Engineer: The target is the YdcF family protein from Sulfobacillus harzensis.

Target sequence: MDMIVILGGADLRARTDFGAHLFHDNLKALVLISGTPQETSTMTRWLTAHGVPDSRQMREAQSYSTWDNARHVGVLLRTMAADTVAVVTSSWHAPRAHAMFARVLRGNEVRLRFCPVPSRTTPWIALLEVLKTTVWLVHRI

Starting minibinder sequence: SDDDDEKLKRQTIEIAKQQIKVAKIALKIAEVGDVNSEEGKKLVKLFNKHKAKLMRLLKKVGF

This is the structural model for those sequences.
Amino acid sequence: MDMIVILGGADLRARTDFGAHLFHDNLKALVLISGTPQETSTMTRWLTAHGVPDSRQMREAQSYSTWDNARHVGVLLRTMAADTVAVVTSSWHAPRAHAMFARVLRGNEVRLRFCPVPSRTTPWIALLEVLKTTVWLVHRI
Amino acid sequence: SDDDDEKLKRQTIEIAKQQIKVAKIALKIAEVGDVNSEEGKKLVKLFNKHKAKLMRLLKKVGF
Repeated sequence: MDMIVILGGADLRARTDFGAHLFHDNLKALVLISGTPQETSTMTRWLTAHGVPDSRQMREAQSYSTWDNARHVGVLLRTMAADTVAVVTSSWHAPRAHAMFARVLRGNEVRLRFCPVPSRTTPWIALLEVLKTTVWLVHRI
Repeated sequence: SDDDDEKLKRQTIEIAKQQIKVAKIALKIAEVGDVNSEEGKKLVKLFNKHKAKLMRLLKKVGF
């Protein structure tokens, strides 16, 4: 595993904790955090507190949506010629995030593994994910 | 918290209603057939207006 990507958004602490755990099982990996400036600042502090060295951390701090995450991280993965990448997000979000990353990385040799973090899921969270996925598919975003 | 859950519920319902509204307009466009007719042009303009509102609602909840 070359890289661990942690997506900003809901469940930020749980996602960051899981990413730190993956890092300690894969000490050669780089940890790429992706989100808003505030989210990435917070995740940086938490990763450092969990023993992830700053030299192993990368930040993409200009993403305000999952589609932004996919586009911006996709550029970095291509530029770095990443081979095997773990993507950390909440379990209820993993399907939509996967679809967006797969579209951006179509034709790329990168191997993506989505790591669903166990998290509270309500029927409203699930319905909203379906609605967001439908909008993204139908309106060709 | 219960307050956060109620907010998420209200936002989800609002988005669902708006998505249904956009879909109903798309159906009317399909039924007209000629998008370049006066009726077709009016429906496309209405579709774009309500789609823009849908996108604003989605931005508030993270998209």

Analyst: All structures and binding effects here come from computation, not measurement.

Engineer: The binder's Gln19, in helix 1, rests against the target's Val135. Tell me if Gln19 to Ala compromises binding.

Analyst: Yes, predicted binding is compromised, and the mutant has no reliable pose. Alanine is probably too short to reach that target valine. The starting design remains the running best.

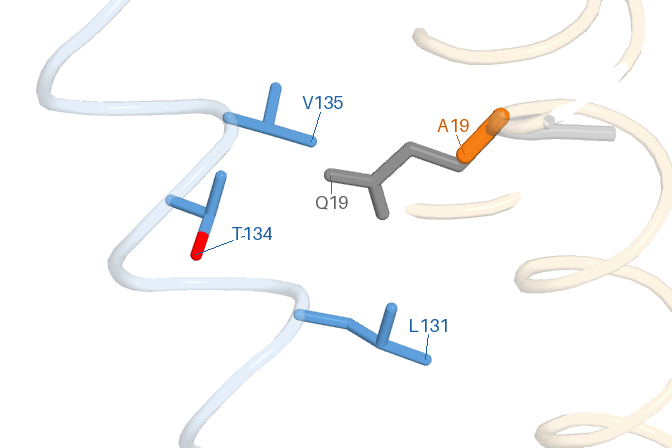
Gln19 to Ala beside the target's Leu131, Thr134 and Val135, with the old side chain gray, the new one orange and target residues blue. Here and below, any dashes link polar atoms that lie close in one sampled model; the text follows the consensus of the predictions, so the two can differ.

Engineer: In the binder, helix 2's Met55 touches target Ile141, while the tail's Val61 and Phe63 cover target Leu128, Lys132, Val135, Trp136 and Ile141. Do Met55 to Leu, Val61 to Ala and Phe63 to Leu improve binding?

Analyst: No, it is predicted to bind far worse, with no dependable placement. Shortening all three side chains may leave hydrophobic surface uncovered.

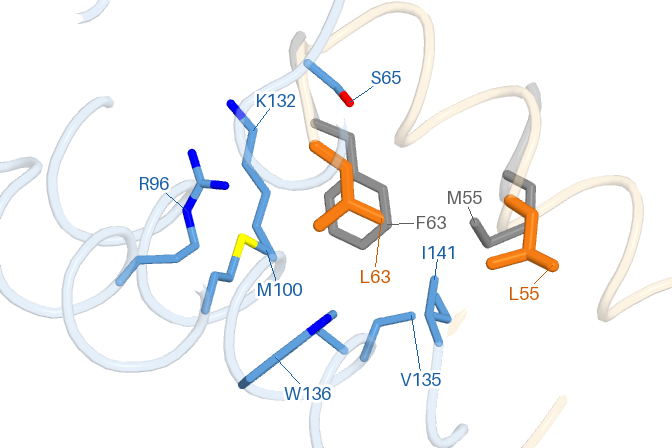
Phe63 to Leu and Met55 to Leu near the target's Lys132, Val135, Trp136 and Ile141.

Engineer: The binder's Lys9, Ala16 and Leu58 meet target Trp124, Leu131 and Val135, respectively. Do Lys9 to Arg, Ala16 to Gln and Leu58 to His compromise binding relative to the running best?

Analyst: Yes, severely, in the prediction, and the pose becomes uncertain. Glutamine and histidine bring polar groups to nonpolar partners, a plausible cost.

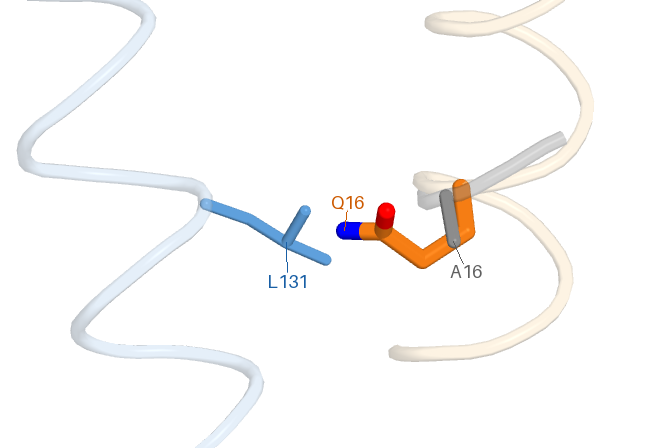
Ala16 to Gln by the target's Leu131, overlaid on the earlier design's pose.

Engineer: The binder's Asp5 forms a salt bridge with target Arg120, Phe47 grazes target His139, and Phe63 lies on the target's Val135 patch. Say we engineered Asp5 to Asn, Phe47 to Tyr and Phe63 to Arg. Gain, loss, or no real change?

Analyst: A predicted gain, making this the running best. The binder's Arg63 reaches a polar site, pairing with target Glu39 and hydrogen-bonding to target Asn69 and the Gly8 backbone. That may outweigh losing the salt bridge at binder position 5 and a backbone bond from binder Val61 to target Lys132. Binder Asn5 and Tyr47 make only glancing contact, but no substitution is isolated.

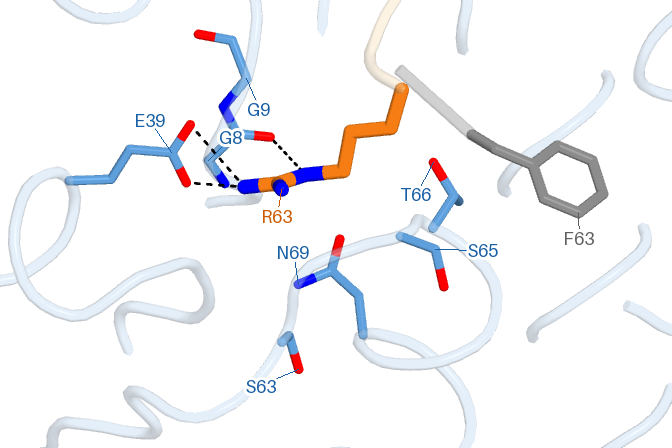
Phe63 to Arg among the target's Gly8, Glu39, Ser65 and Asn69, with the old binder overlaid on the new pose.

Engineer: The binder's Leu8 sits on target Trp124 and Ile125, Ala16 meets target Leu131, and Leu54 brushes target Val135. Is combining Leu8 to Ile, Ala16 to Leu and Leu54 to Asn neutral for binding?

Analyst: No, it is predicted to be very detrimental, with no clear pose. Leucine could crowd the space alanine occupied, and asparagine could weaken the binder's helix packing.

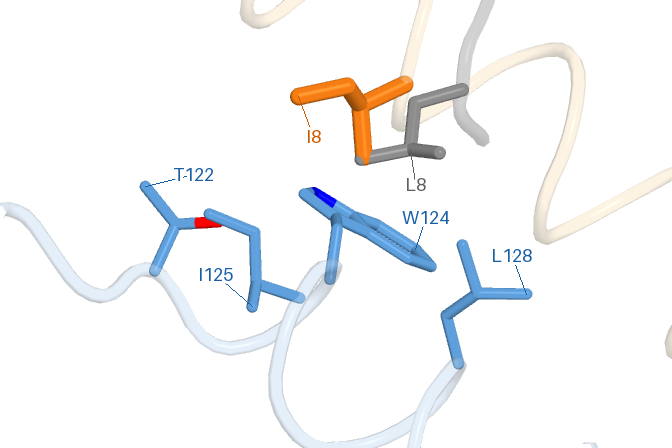
Leu8 to Ile near the target's Trp124, Ile125 and Leu128.

Engineer: The binder's Ala16, Met55 and Leu58 contact target Leu131, Ile141 and Val135. Up, down, or flat for Ala16 to Arg, Met55 to Asn and Leu58 to Asn?

Analyst: Far down in predicted binding, without a trustworthy pose. Three nonpolar contacts turn polar or charged, and burying such groups without partners is usually costly.

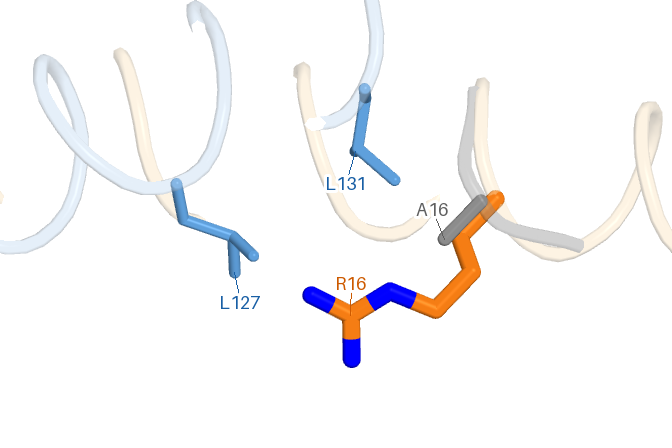
Ala16 to Arg by the target's Leu127 and Leu131, overlaid on the earlier design's pose.

Engineer: The binder's Thr12 touches target Trp124 and Leu127, Gln19 now also bonds to the target's Leu131 backbone, and Arg63 pairs with target Glu39. Tell me if Thr12 to Met, Gln19 to Val and Arg63 to Asn compromise binding.

Analyst: Yes, heavily, according to the model, which finds no firm pose. Valine cannot make glutamine's side-chain hydrogen bond, and asparagine lacks arginine's reach and charge. Either could contribute.

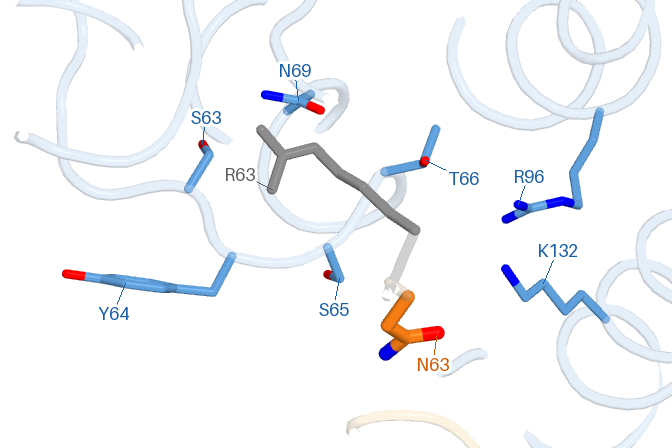
Arg63 to Asn near the target's Ser65, Asn69 and Arg96, overlaid on the earlier design's pose.

Engineer: The binder's Asn5 skims target Thr122 and Trp124, Ile15 leans on target Leu131, and Arg63 fills the polar site. Do Asn5 to Asp, Ile15 to Thr and Arg63 to Phe improve binding?

Analyst: No, computed binding is much worse and the placement unreliable. Two substitutions restore starting residues, giving up the salt bridge to target Glu39, while threonine probably offers target Leu131 less nonpolar surface.

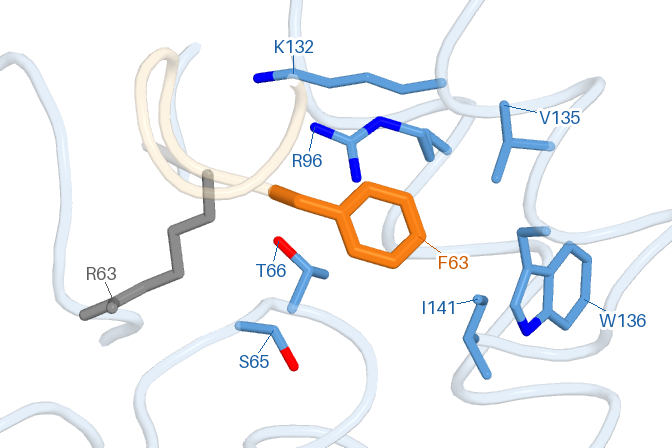
Arg63 to Phe near the target's Lys132, Val135 and Trp136, overlaid on the earlier design's pose.

Engineer: The binder's Gln19 lies on target Leu131 and Val135, Val44 has no consistent partner, and Arg63 meets target Glu39. Do Gln19 to Ala, Val44 to Glu and Arg63 to Phe compromise binding relative to the running best?

Analyst: Yes, greatly, by prediction, and no pose is convincing. Alanine at binder position 19 is already unfavorable alone, and losing the arginine may compound it.

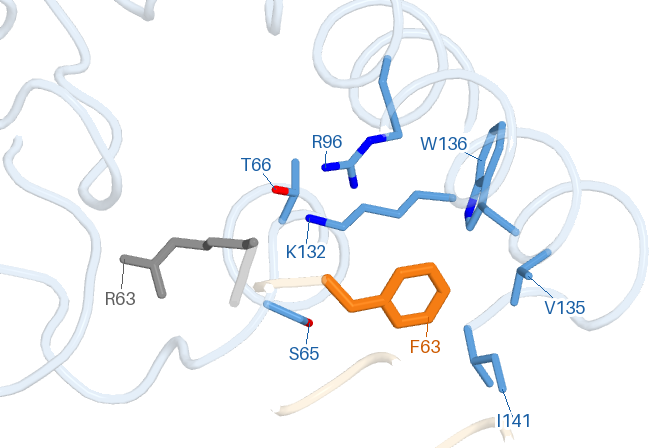
Arg63 to Phe near the target's Arg96, Trp136 and Ile141, overlaid on the earlier design's pose.

Engineer: The binder's Val22 and Leu54 only brush target His139 and Val135, while Arg63 engages target Glu39 and Asn69. Say we made Val22 to His, Leu54 to Met and Arg63 to Gln. Gain, loss, or no real change?

Analyst: A predicted loss. Binder His22 and Met54 settle against those same partners, but binder Gln19 leaves target Val135. Binder Gln63 keeps contact with target Ser65 and Arg96 while losing the salt bridge and side-chain hydrogen bonds. The added packing apparently cannot compensate.

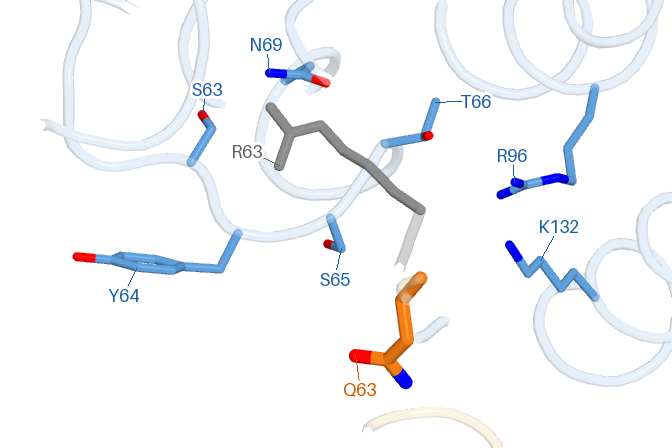
Arg63 to Gln near the target's Ser65, Asn69 and Arg96.

Engineer: The binder's Leu58, in helix 2, presses against target Val135. Is Leu58 to Glu neutral for binding?

Analyst: No, it is predicted to be highly detrimental, leaving no credible pose. This lone substitution suggests the position needs a nonpolar side chain, even with the target's positive Lys132 nearby.

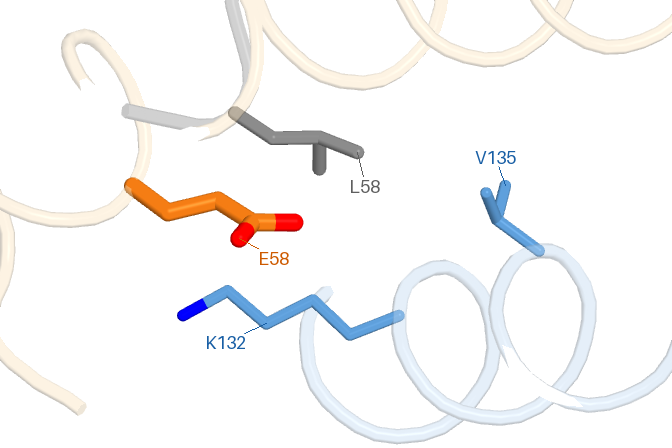
Leu58 to Glu beside the target's Lys132 and Val135.

Engineer: The binder's Asn5 and Tyr47 lightly touch target Thr122 and His139, and Gln19 covers target Leu131 and Val135. Up, down, or flat for Asn5 to Ser, Gln19 to Arg and Tyr47 to Thr?

Analyst: Sharply down in the prediction, with the pose unresolved. Arginine's charge may suit that hydrophobic surface poorly, though the other substitutions could share the blame.

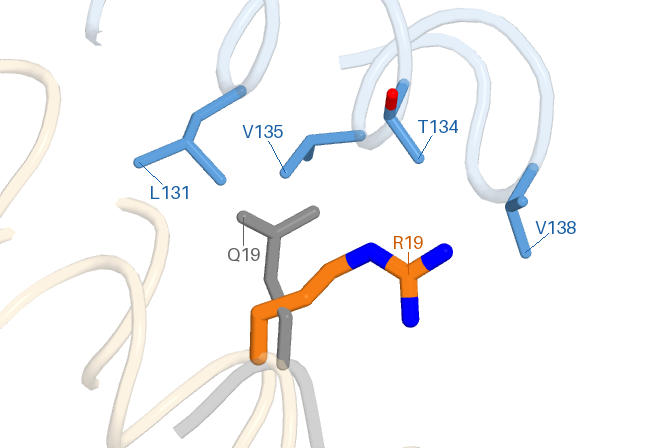
Gln19 to Arg near the target's Leu131, Thr134 and Val135.

Engineer: The binder's Leu8 and Lys9 both contact target Trp124, and Lys51 lies against target His139. Tell me if Leu8 to Met, Lys9 to Trp and Lys51 to Val compromise binding.

Analyst: Yes, modelled binding falls steeply, and no pose stands out. Tryptophan may be too bulky there and valine too short, so added hydrophobicity is no guarantee.

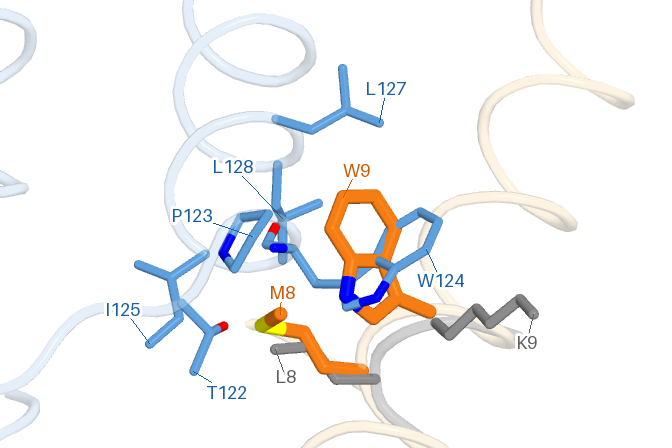
Leu8 to Met and Lys9 to Trp around the target's Trp124 and Ile125, overlaid on the earlier design's pose.

Engineer: The binder's Leu8 meets target Trp124 and Ile125, Gln19 meets target Leu131 and Val135, and Gly62's backbone bonds to target Lys132. Do Leu8 to Ile, Gln19 to Met and Gly62 to Gln improve binding?

Analyst: Yes, predicted binding goes up, and this becomes the running best. Binder Ile8 keeps leucine's partners, Met19 trades a hydrogen bond for added packing against target Thr134, and Gln62 reaches target Ala10. Elsewhere, binder Asn5 bonds to target Thr122 and Leu54 closes on target Val135, while binder Ala16 leaves target Leu131 and Arg63 loses target Asn69. Methionine's long nonpolar chain plausibly suits its site, but the credit cannot be divided.

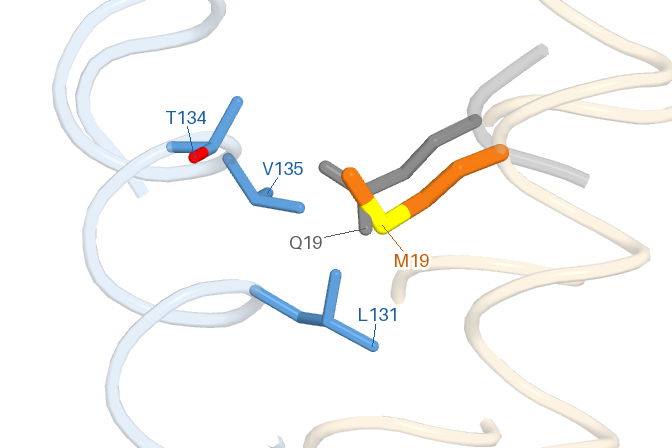
Gln19 to Met against the target's Leu131, Thr134 and Val135.

Engineer: The binder's Asn5 holds target Thr122, Met19 covers the target's Val135 patch, and Arg63 pairs with target Glu39. Do Asn5 to Asp, Met19 to Ala and Arg63 to Phe compromise binding relative to the running best?

Analyst: Yes, a large loss is predicted, without a dependable pose. Removing both the methionine's packing and the salt bridge probably weakens separate anchors at once.

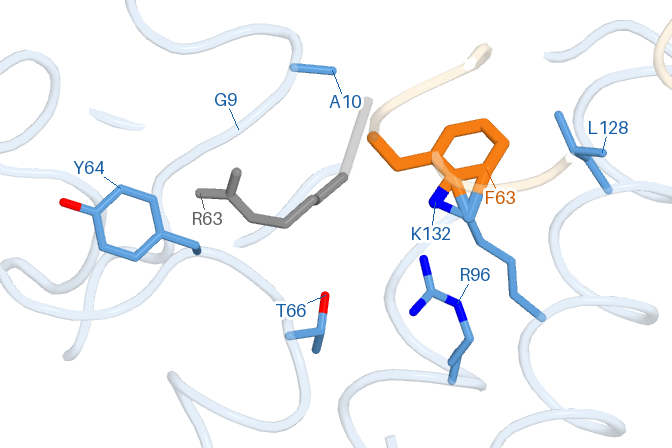
Arg63 to Phe near the target's Gly9, Tyr64 and Arg96.

Engineer: The binder's Ile15 and Met19 share target Leu131, and Gln62 touches target Ala10. Say we introduced Ile15 to Thr, Met19 to Gln and Gln62 to Asn. Gain, loss, or no real change?

Analyst: A large predicted loss. Binder Thr15 just skims target Leu128, Gln19 retains only target Val135, and Asn62 shifts to target Trp92. Binder Leu58 gains target Ile141, but helix 1 loses packing on target Thr122 and Trp124. Reduced cover over target Leu131 may contribute.

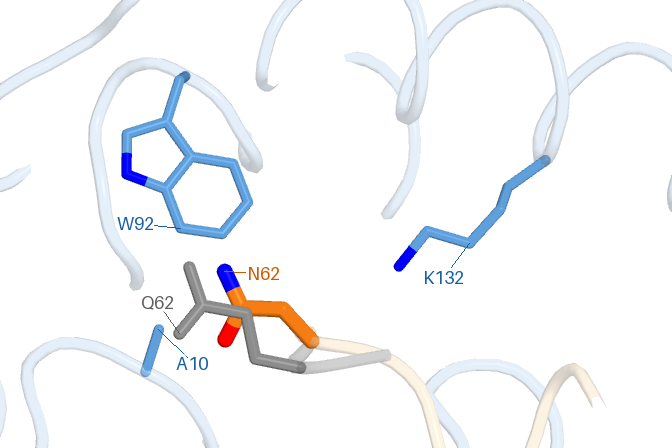
Gln62 to Asn near the target's Ala10, Trp92 and Lys132.

Engineer: The binder's Val61, in the tail, lies against target Leu128 and Lys132. Is Val61 to Thr neutral for binding?

Analyst: No, it is predicted to be beneficial and becomes the running best. Binder Thr61 keeps target Leu128 and hydrogen-bonds to target Lys132, although binder Ile15 slips off target Leu131. Threonine has valine's branched shape with a hydroxyl replacing a methyl, which likely suits this mixed site.

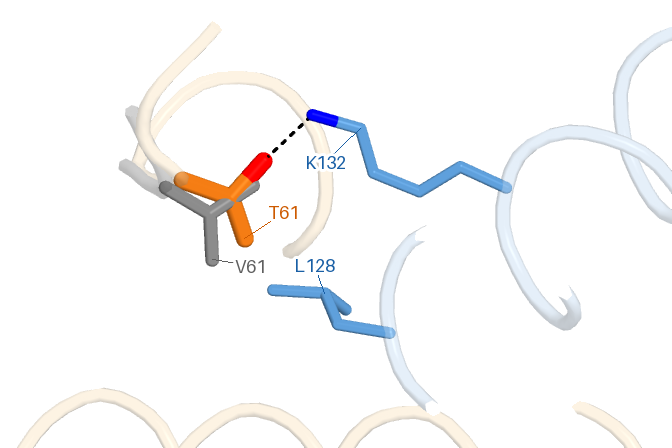
Val61 to Thr beside the target's Leu128 and Lys132.

Engineer: The binder's Lys9 touches target Trp124, Leu58 touches target Lys132 and Val135, and Gln62 touches target Ala10 and Trp92. Up, down, or flat for Lys9 to Arg, Leu58 to Phe and Gln62 to Pro?

Analyst: Far down, as predicted binding goes. Binder Arg9 and Phe58 keep the same partners, and Pro62 swaps target Ala10 for Ile125. Binder Ser1 loses a backbone bond to target Arg120, and Met19 loses target Thr134. These modest shifts don't explain so large a drop.

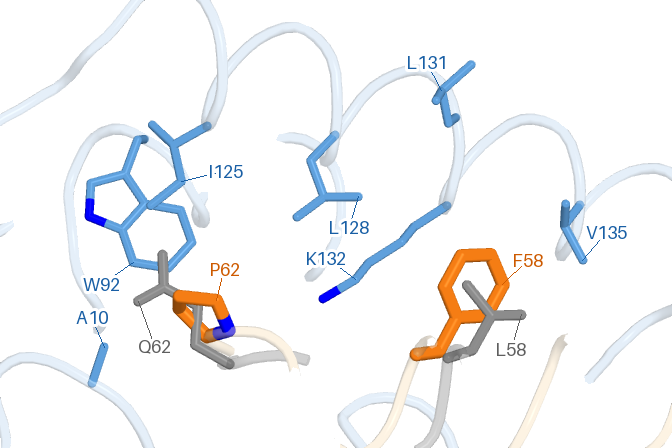
Gln62 to Pro and Leu58 to Phe near the target's Trp92, Ile125, Lys132 and Val135.

Engineer: The binder's Met19 and Leu58 share target Val135, and Lys51 meets target His139. Tell me if Met19 to Trp, Lys51 to Glu and Leu58 to Glu compromise binding.

Analyst: Yes, drastically, in the prediction, and the placement is uncertain. Glutamate at binder position 58 is very unfavorable alone in an earlier design, so it may suffice here.

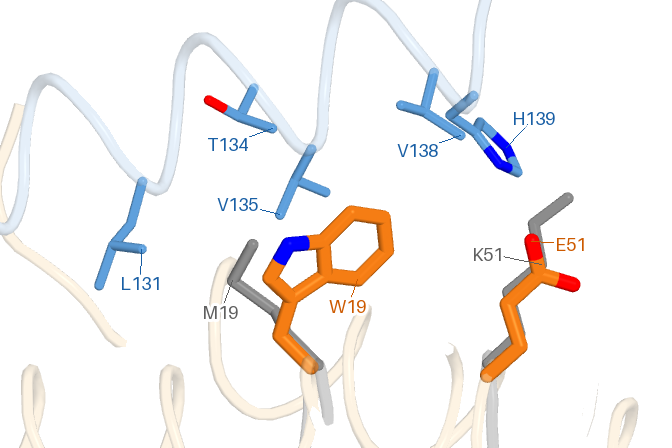
Met19 to Trp and Lys51 to Glu near the target's Leu131, Val135 and His139.

Engineer: Which design is best overall?

Analyst: The Val61 to Thr mutant, which also carries Asn5, Ile8, Met19, Tyr47, Gln62 and Arg63. It is predicted to bind far better than the start, with a confidently modelled interface.

Final sequence: SDDDNEKIKRQTIEIAKQMIKVAKIALKIAEVGDVNSEEGKKLVKLYNKHKAKLMRLLKKTQR

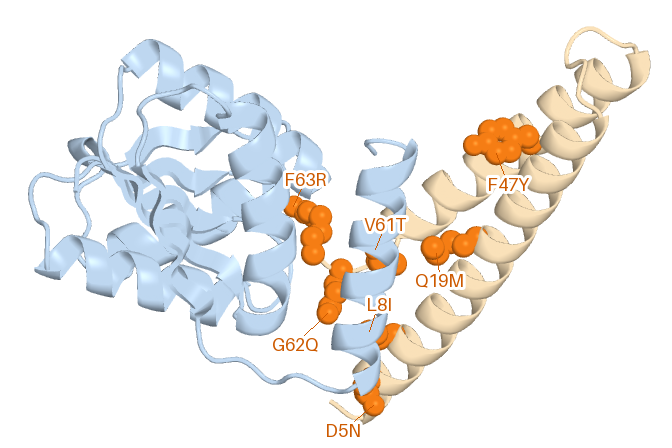
The final complex, with the target pale blue, the binder pale orange and side chains differing from the start as orange spheres.

Engineer: What does this target want from a binder?

Analyst: The predictions favor well-fitted packing along its hydrophobic helical surface, with polar anchors alongside. Binder Ile8, Lys9 and Thr12 surround target Trp124. Binder Met19, Leu54 and Leu58 cover target Val135, with Lys51 and Met55 extending to target His139 and Ile141.

For anchors, they favor binder Asn5 at target Thr122, Thr61 and the Gln62 backbone at target Lys132, and Arg63's long, positive side chain at target Glu39. Of these, only Thr61 has its benefit isolated.

They disfavor alanine at binder position 19 and glutamate at 58, each unfavorable alone. Enlarging binder Ala16 or replacing Arg63 also accompanies predicted losses every time, though always alongside other substitutions.